Student: Which surface does this nanobody cover? Its target is a PspA-associated domain-containing protein, or possibly one domain of it.

Target: MIVRIFGDQQYRLDDDRHGPLNELDDAVVTAVERGDQAGYRERFDALLAFVRSNGTPLADDELIGSDVLLPPDDLTFDEAGREFNGEGLVPDPADA

Starting nanobody: QVQLVESGGGLVQPGGRLRLSCAASGFTSSIYAMQWYRQSPGTERELVAAIFIGTGLTDYGDSVKGRFTISRDNAKTTVYLEMNSLKPEDTATYYCSATTKKGPYWGRGTQVTVSS

Backbone model:
Amino acid sequence: MIVRIFGDQQYRLDDDRHGPLNELDDAVVTAVERGDQAGYRERFDALLAFVRSNGTPLADDELIGSDVLLPPDDLTFDEAGREFNGEGLVPDPADA
Amino acid sequence: QVQLVESGGGLVQPGGRLRLSCAASGFTSSIYAMQWYRQSPGTERELVAAIFIGTGLTDYGDSVKGRFTISRDNAKTTVYLEMNSLKPEDTATYYCSATTKKGPYWGRGTQVTVSS
Repeated sequence: MIVRIFGDQQYRLDDDRHGPLNELDDAVVTAVERGDQAGYRERFDALLAFVRSNGTPLADDELIGSDVLLPPDDLTFDEAGREFNGEGLVPDPADA
Repeated sequence: QVQLVESGGGLVQPGGRLRLSCAASGFTSSIYAMQWYRQSPGTERELVAAIFIGTGLTDYGDSVKGRFTISRDNAKTTVYLEMNSLKPEDTATYYCSATTKKGPYWGRGTQVTVSS
């Protein structure tokens, strides 16, 4: 699974990381839906940290299409309301 | 039916400009981001530009930053790529991509050729 963070880089995550990634994505959605600004900040930071710590950065000559696109670290709570509006950004686990 | 339809490619001289369009239709999941990629023969696809549909936040490949602009039309889920100051090294097939909860979708591509 290939994940790009805007203003950062692409990471390769093993497929067994997809479930935990989707759970973090859902947690961000929940905070946004509840109007929980502090919870959003913590959960979005945790989402990006998970990608960076569990992913392997792709080299510049491996720039391929991304399965997941994530906003930059400085995404505000108001902006998050427009991006995480009920479904999140991580695809449902693929079974194909 | 899910479709991504690119248009606006063609032959242009160095220093010229083109505007690419990509229209998305038939999607049942929300599209949260759209992108332009390009590929020359013998190379891997390279990110040109990306935009989040909700916020309009953008990202660009280093080789096109300052020359290309991605924009959106929220009413039709259409994105554009304004390409200015075109160079021979911009010659490639340009692909539109849309990102959804069900994964990425790809268009068929449109050819851009920059030559005298």

Tutor: It covers a hydrophobic patch around the target's F6, L69, P71 and P72, bordered by acidic residues such as E79, E83 and E87. Numbering runs sequentially along each chain, not by an antibody scheme. All the structures and binding effects here come from computation, not measurement.

Student: Take K101N, in the nanobody's CDR3. The lysine forms salt bridges with the target's D25 and D92, plus hydrogen bonds to the backbone of E87, V90 and D92.

Tutor: This variant is expected to be a stronger binder and becomes the current lead. N101 rests against E87 and hydrogen-bonds to it, while the nanobody's T99 gains contact with the target's L69. Despite the lost salt bridges, a shorter side chain may let the loop sit better.

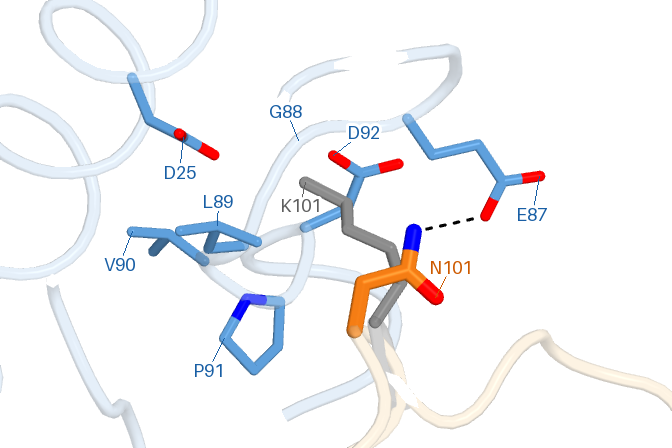
K101N beside target D25, E87 and D92, with the old side chain gray, the new one orange and target residues blue. Throughout, dashed lines are the polar contacts of just the one model drawn; the text goes by what most predictions agree on, which may be fewer bonds.

Student: What about F52M/L57I/T99N? In CDR2, F52 lies against the target's F6, L69, L70, P71 and E83, and L57 against P72. T99 touches L69.

Tutor: The combination is computed to be favorable and becomes the current lead. M52 keeps F6, P71 and E83, and I57 keeps P72. N99 stays on L69 and adds hydrogen bonds to the target backbone at S66 and D67. Those may explain the gain, though no mutation is isolated.

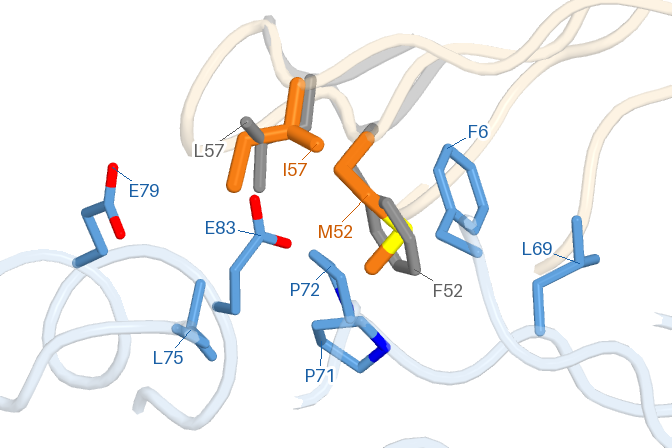
F52M and L57I with target F6, P71, P72 and E83.

Student: And I51F/T55K/T58S, all in CDR2? I51 and T58 only graze the target's F6, while T55 touches E79 and hydrogen-bonds to E83.

Tutor: Expect a much weaker binder. K55 forms a salt bridge with E79, but loses threonine's side-chain bond to E83. F51 and S58 remain marginal. The nanobody's D59 and N99 also lose their bonds to target G7 and D67, suggesting a shifted fit.

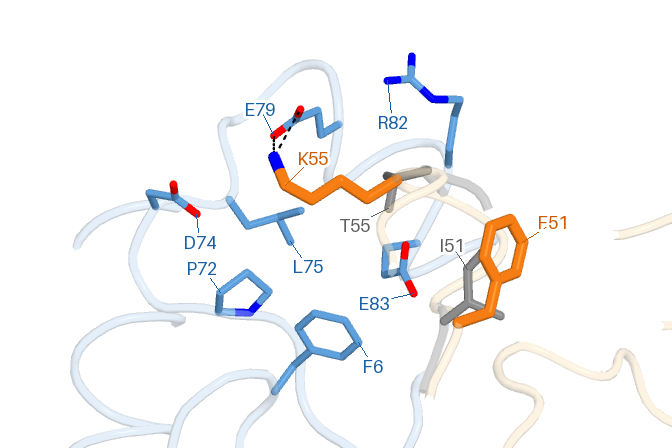
T55K and I51F near target F6, E79 and E83.

Student: How does M52A/I57V/K102N fare? M52 covers the target's F6, P71 and E83, I57 touches P72, and K102 in CDR3 pairs with D95.

Tutor: It is computed to be strongly unfavorable. A52 reaches only F6, and N102 gives up the salt bridge. V57 touches F6 and P72, but the nanobody's G54 and T55 lose their backbone bonds to E83. Reduced packing and the missing charge could both matter.

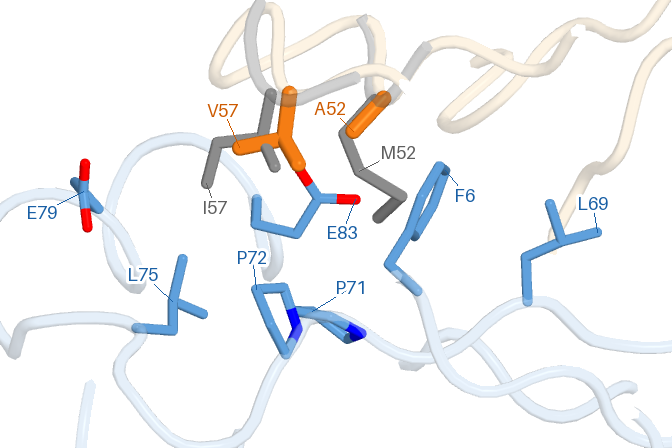
M52A and I57V with target F6, P71, P72 and E83.

Student: What happens with D59S alone? This CDR2 aspartate sits against the target's F6 and hydrogen-bonds to the backbone of G7.

Tutor: The variant is expected to bind much more weakly. Serine still touches F6, but the G7 bond disappears, and the nanobody's N99 leaves L69. Serine is probably too short to replace the carboxylate as an anchor.

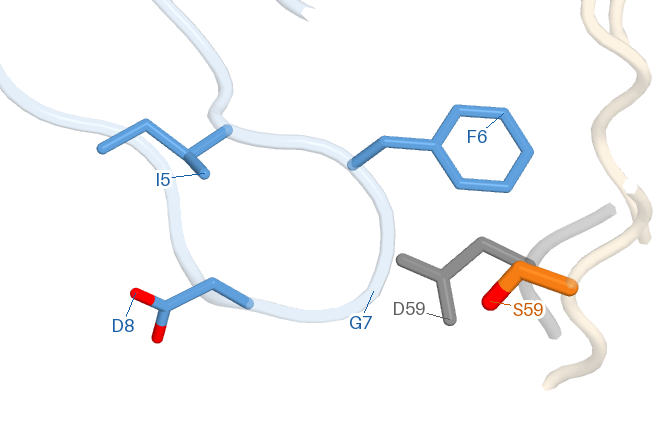
D59S beside target F6 and G7.

Student: Consider S30G/T55R/N101R. S30 in CDR1 brushes the target's E87, T55 hydrogen-bonds to E83, and N101 to E87.

Tutor: Together they are computed to be highly unfavorable. R55 forms salt bridges with D74 and E79 but abandons E83, R101 touches E87 without the hydrogen bond, and G30 has no lasting partner. Adding positive charge near an acidic surface apparently isn't enough.

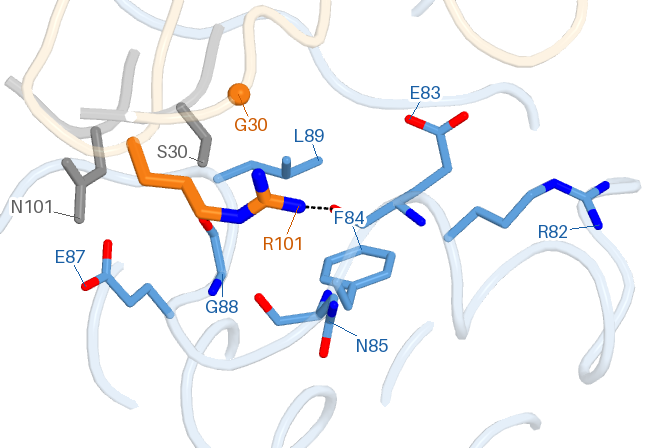
N101R and S30G near target E83, E87 and L89.

Student: And M34R/I53L/N101K? M34 in CDR1 has no stable target contact, I53 in CDR2 skims E83, and N101 bonds to E87.

Tutor: A weaker binder is expected. K101 recovers its salt bridges with D25 and D92 but loses the E87 bond, while R34 and L53 add no contacts. That fits the earlier preference for asparagine, although arginine at a normally buried position could also hurt.

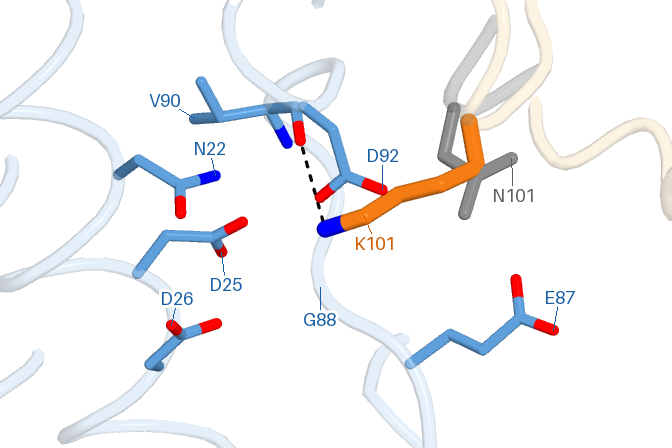
N101K with target D25, E87, V90 and D92.

Student: What of A50L/I53P/D59G? A50 in CDR2 and D59 both touch the target's F6, D59 bonds to G7, and I53 just reaches E83.

Tutor: This set is computed to be very unfavorable. L50 keeps F6, but G59 hardly meets it and loses the G7 bond. P53 falls out of contact, and the neighboring G54 loses its bond to E83. The missing aspartate is a likely cause, and proline may distort the loop.

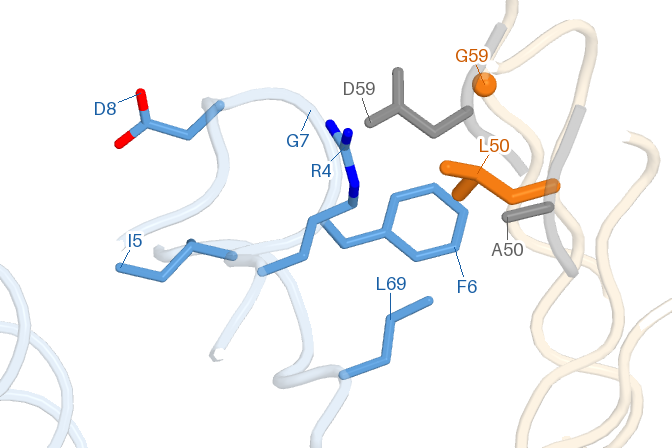
A50L and D59G around target F6 and G7.

Student: Suppose we take Y32A/I57P/N99D. Y32 in CDR1 rests on the target's L69 and L89 and bonds to their backbones. I57 touches P72, and N99 bonds to the backbone of S66 and D67.

Tutor: It is expected to be a far weaker binder. No reliable binding arrangement emerges, so contacts cannot explain it. Removing a ring, introducing proline and placing an acid near the target's D67 are all plausible costs.

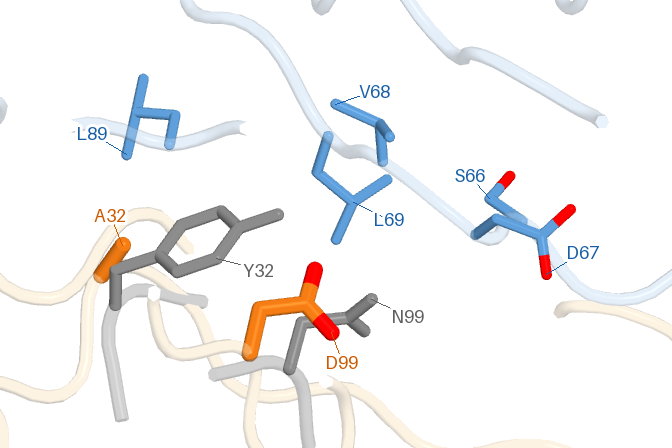
Y32A and N99D with target S66, D67, L69 and L89.

Student: How about T58V/N99L/K102R? T58 grazes the target's F6, N99 bonds to S66 and D67, and K102 pairs with D95.

Tutor: The computed effect is strongly unfavorable. L99 touches L69, but its side chain cannot hydrogen-bond. R102 keeps the charge yet loses the salt bridge, and V58 remains peripheral. The lost polar contacts probably account for much of this.

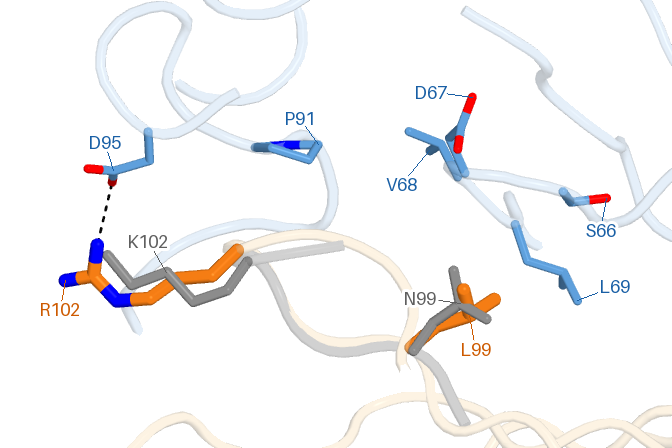
N99L and K102R near target S66, D67, L69 and D95.

Student: What does Y32H do, given tyrosine's packing and backbone bonds at the target's L69 and L89?

Tutor: It gives what is expected to be a weaker binder. Histidine keeps contact with L89, but loses L69 and the hydrogen bonds. The smaller ring seemingly cannot match the reach of tyrosine and its hydroxyl.

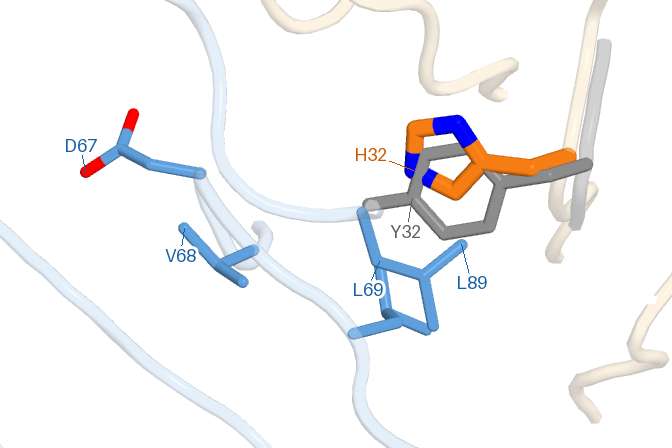
Y32H beside target L69 and L89.

Student: And T55I? Threonine touches the target's E79 and bonds to E83 through both side chain and backbone.

Tutor: That mutation is computed to be unfavorable. Isoleucine touches E79, R82 and E83 and keeps the backbone bond, but lacks the hydroxyl. The nanobody's Y32 also loses its bond to L89. Extra packing apparently cannot replace a polar partner for E83.

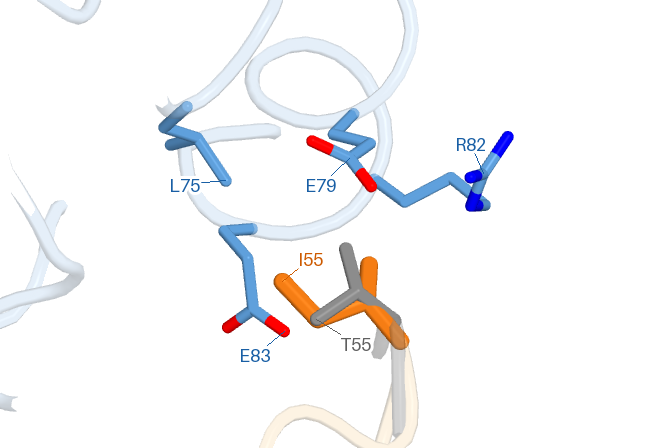
T55I among target E79, R82 and E83.

Student: What about A33F/I53H/T55E? A33 in CDR1 sits against the target's L69, I53 skims E83, and T55 bonds to E83.

Tutor: A much weaker binder is expected, with no trustworthy model of the complex to show why. Phenylalanine might crowd L69, and glutamate might repel E79 and E83.

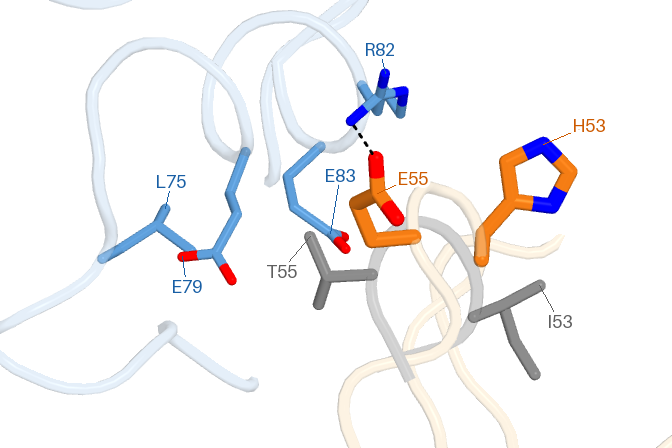
T55E and I53H near target E79, R82 and E83.

Student: Now consider S30N/G54R/I57Y. S30 brushes the target's E87, the backbone of G54 in CDR2 bonds to E83, and I57 touches P72.

Tutor: This variant is expected to be a stronger binder and becomes the current lead. N30 hydrogen-bonds to E87. R54 forms a salt bridge with E87, lies along R82 and E83, and bonds to E83's backbone. Y57 covers P72, L75 and E79, hydrogen-bonding to E79. The nanobody's T55 loses its backbone bond to E83, but the wider grip on the acidic border probably compensates.

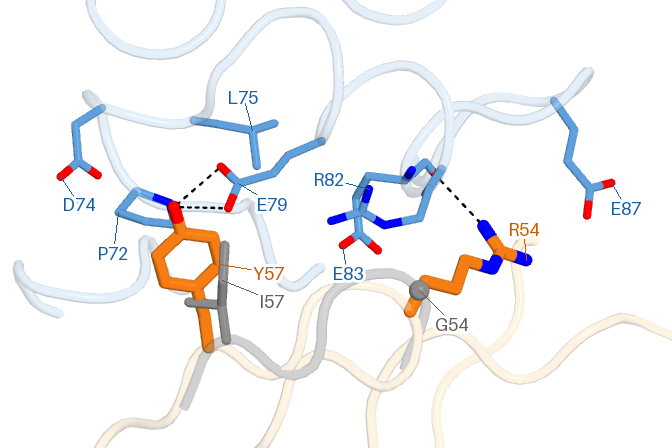
I57Y and G54R with target P72, L75, E79, E83 and E87.

Student: What follows from Y57V, with tyrosine spanning the target's P72, L75 and E79?

Tutor: It is computed to be highly unfavorable. Valine retains only P72, losing L75 and the E79 hydrogen bond. Since nothing else is mutated, tyrosine's reach appears important in this design.

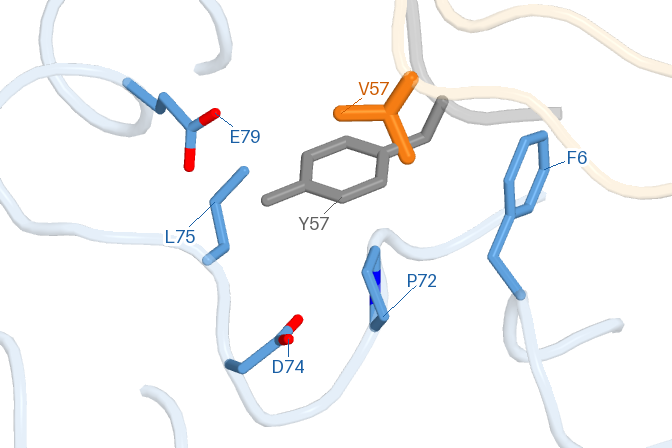
Y57V beside target P72, L75 and E79.

Student: And T100S, in CDR3? Threonine makes only glancing contact with the target's L89.

Tutor: Predicted binding is essentially unchanged, so the current lead stays. Serine has no lasting target contact, consistent with a peripheral position. The nanobody's R54 loses its salt bridge to E87, which suggests that pairing is dispensable.

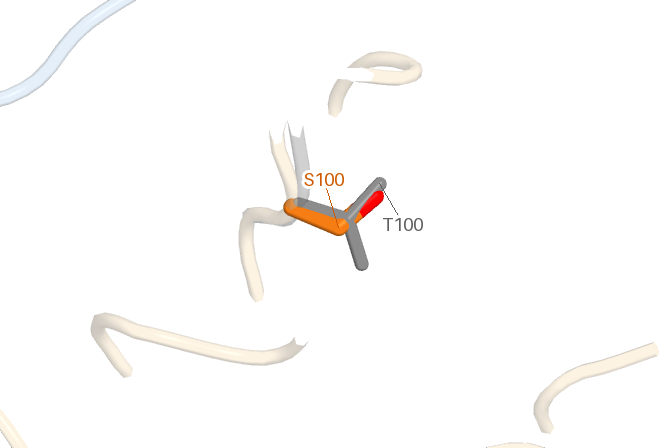
T100S, with no target residue near enough to draw.

Student: How does Y32G/I51V/Y57F compare? Y32 holds the target's L69 and L89, I51 grazes F6, and Y57 bonds to E79.

Tutor: It is expected to be a far weaker binder. G32 loses hold of the target, and V51 stays marginal. F57 keeps tyrosine's packing but cannot bond to E79. Given Y32H, the missing ring at 32 is a likely contributor, so the cost of removing Y57's hydroxyl remains uncertain.

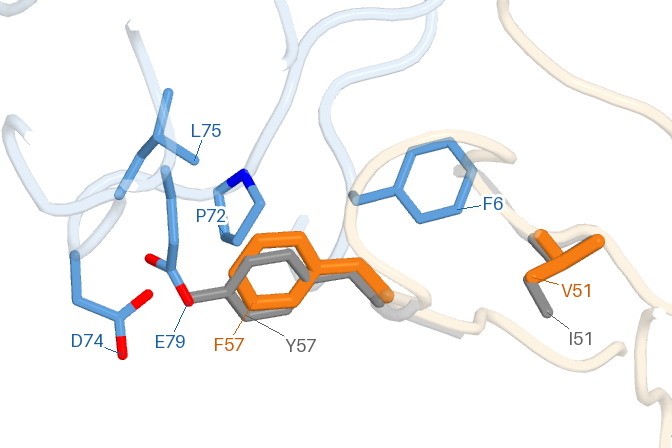
Y57F and I51V near target F6, P72, L75 and E79.

Student: What about D59F? The aspartate touches the target's F6 and bonds to the backbone of G7.

Tutor: The change is computed to be strongly unfavorable. Phenylalanine lies against R4 and F6 but loses the G7 bond, and the nanobody's N99 leaves L69. Serine and glycine lose that bond too, pointing to aspartate's hydrogen bonding rather than size alone.

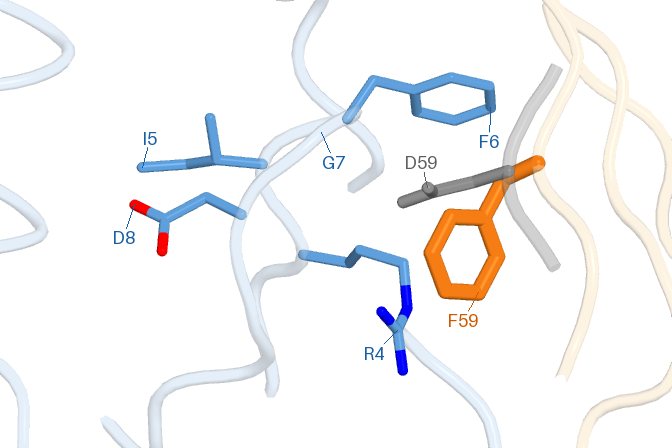
D59F with target R4, F6 and G7.

Student: Which design is best overall?

Tutor: The one carrying S30N/F52M/G54R/L57Y/T99N/K101N, which is expected to be a much stronger binder than the starting nanobody.

Final design: QVQLVESGGGLVQPGGRLRLSCAASGFTSNIYAMQWYRQSPGTERELVAAIMIRTGYTDYGDSVKGRFTISRDNAKTTVYLEMNSLKPEDTATYYCSANTNKGPYWGRGTQVTVSS

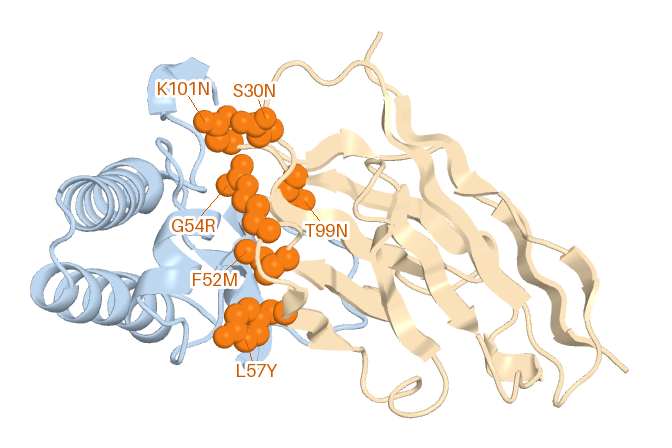
The final complex, with the target pale blue, the nanobody pale orange and side chains that differ from the start as orange spheres.

Student: So what does this target want from a binder?

Tutor: The predictions favor hydrophobic packing surrounded by well-placed hydrogen bonds. Single mutations give the clearest evidence: the nanobody's Y32 spanning target L69 and L89, T55 offering a hydroxyl to E83, Y57 reaching L75 and E79, D59 bonding to G7, and a short amide at 101 meeting E87.

With support only from combined mutations, they also favor methionine at 52 over the target's F6 and P71, asparagine at 99 beside S66 and D67, asparagine at 30 and arginine at 54 along the acidic border, and lysine at 102 near D95.

They argue against shrinking the tyrosines, replacing D59, trading hydrogen bonds for hydrophobic bulk, and adding positive charges that displace existing bonds.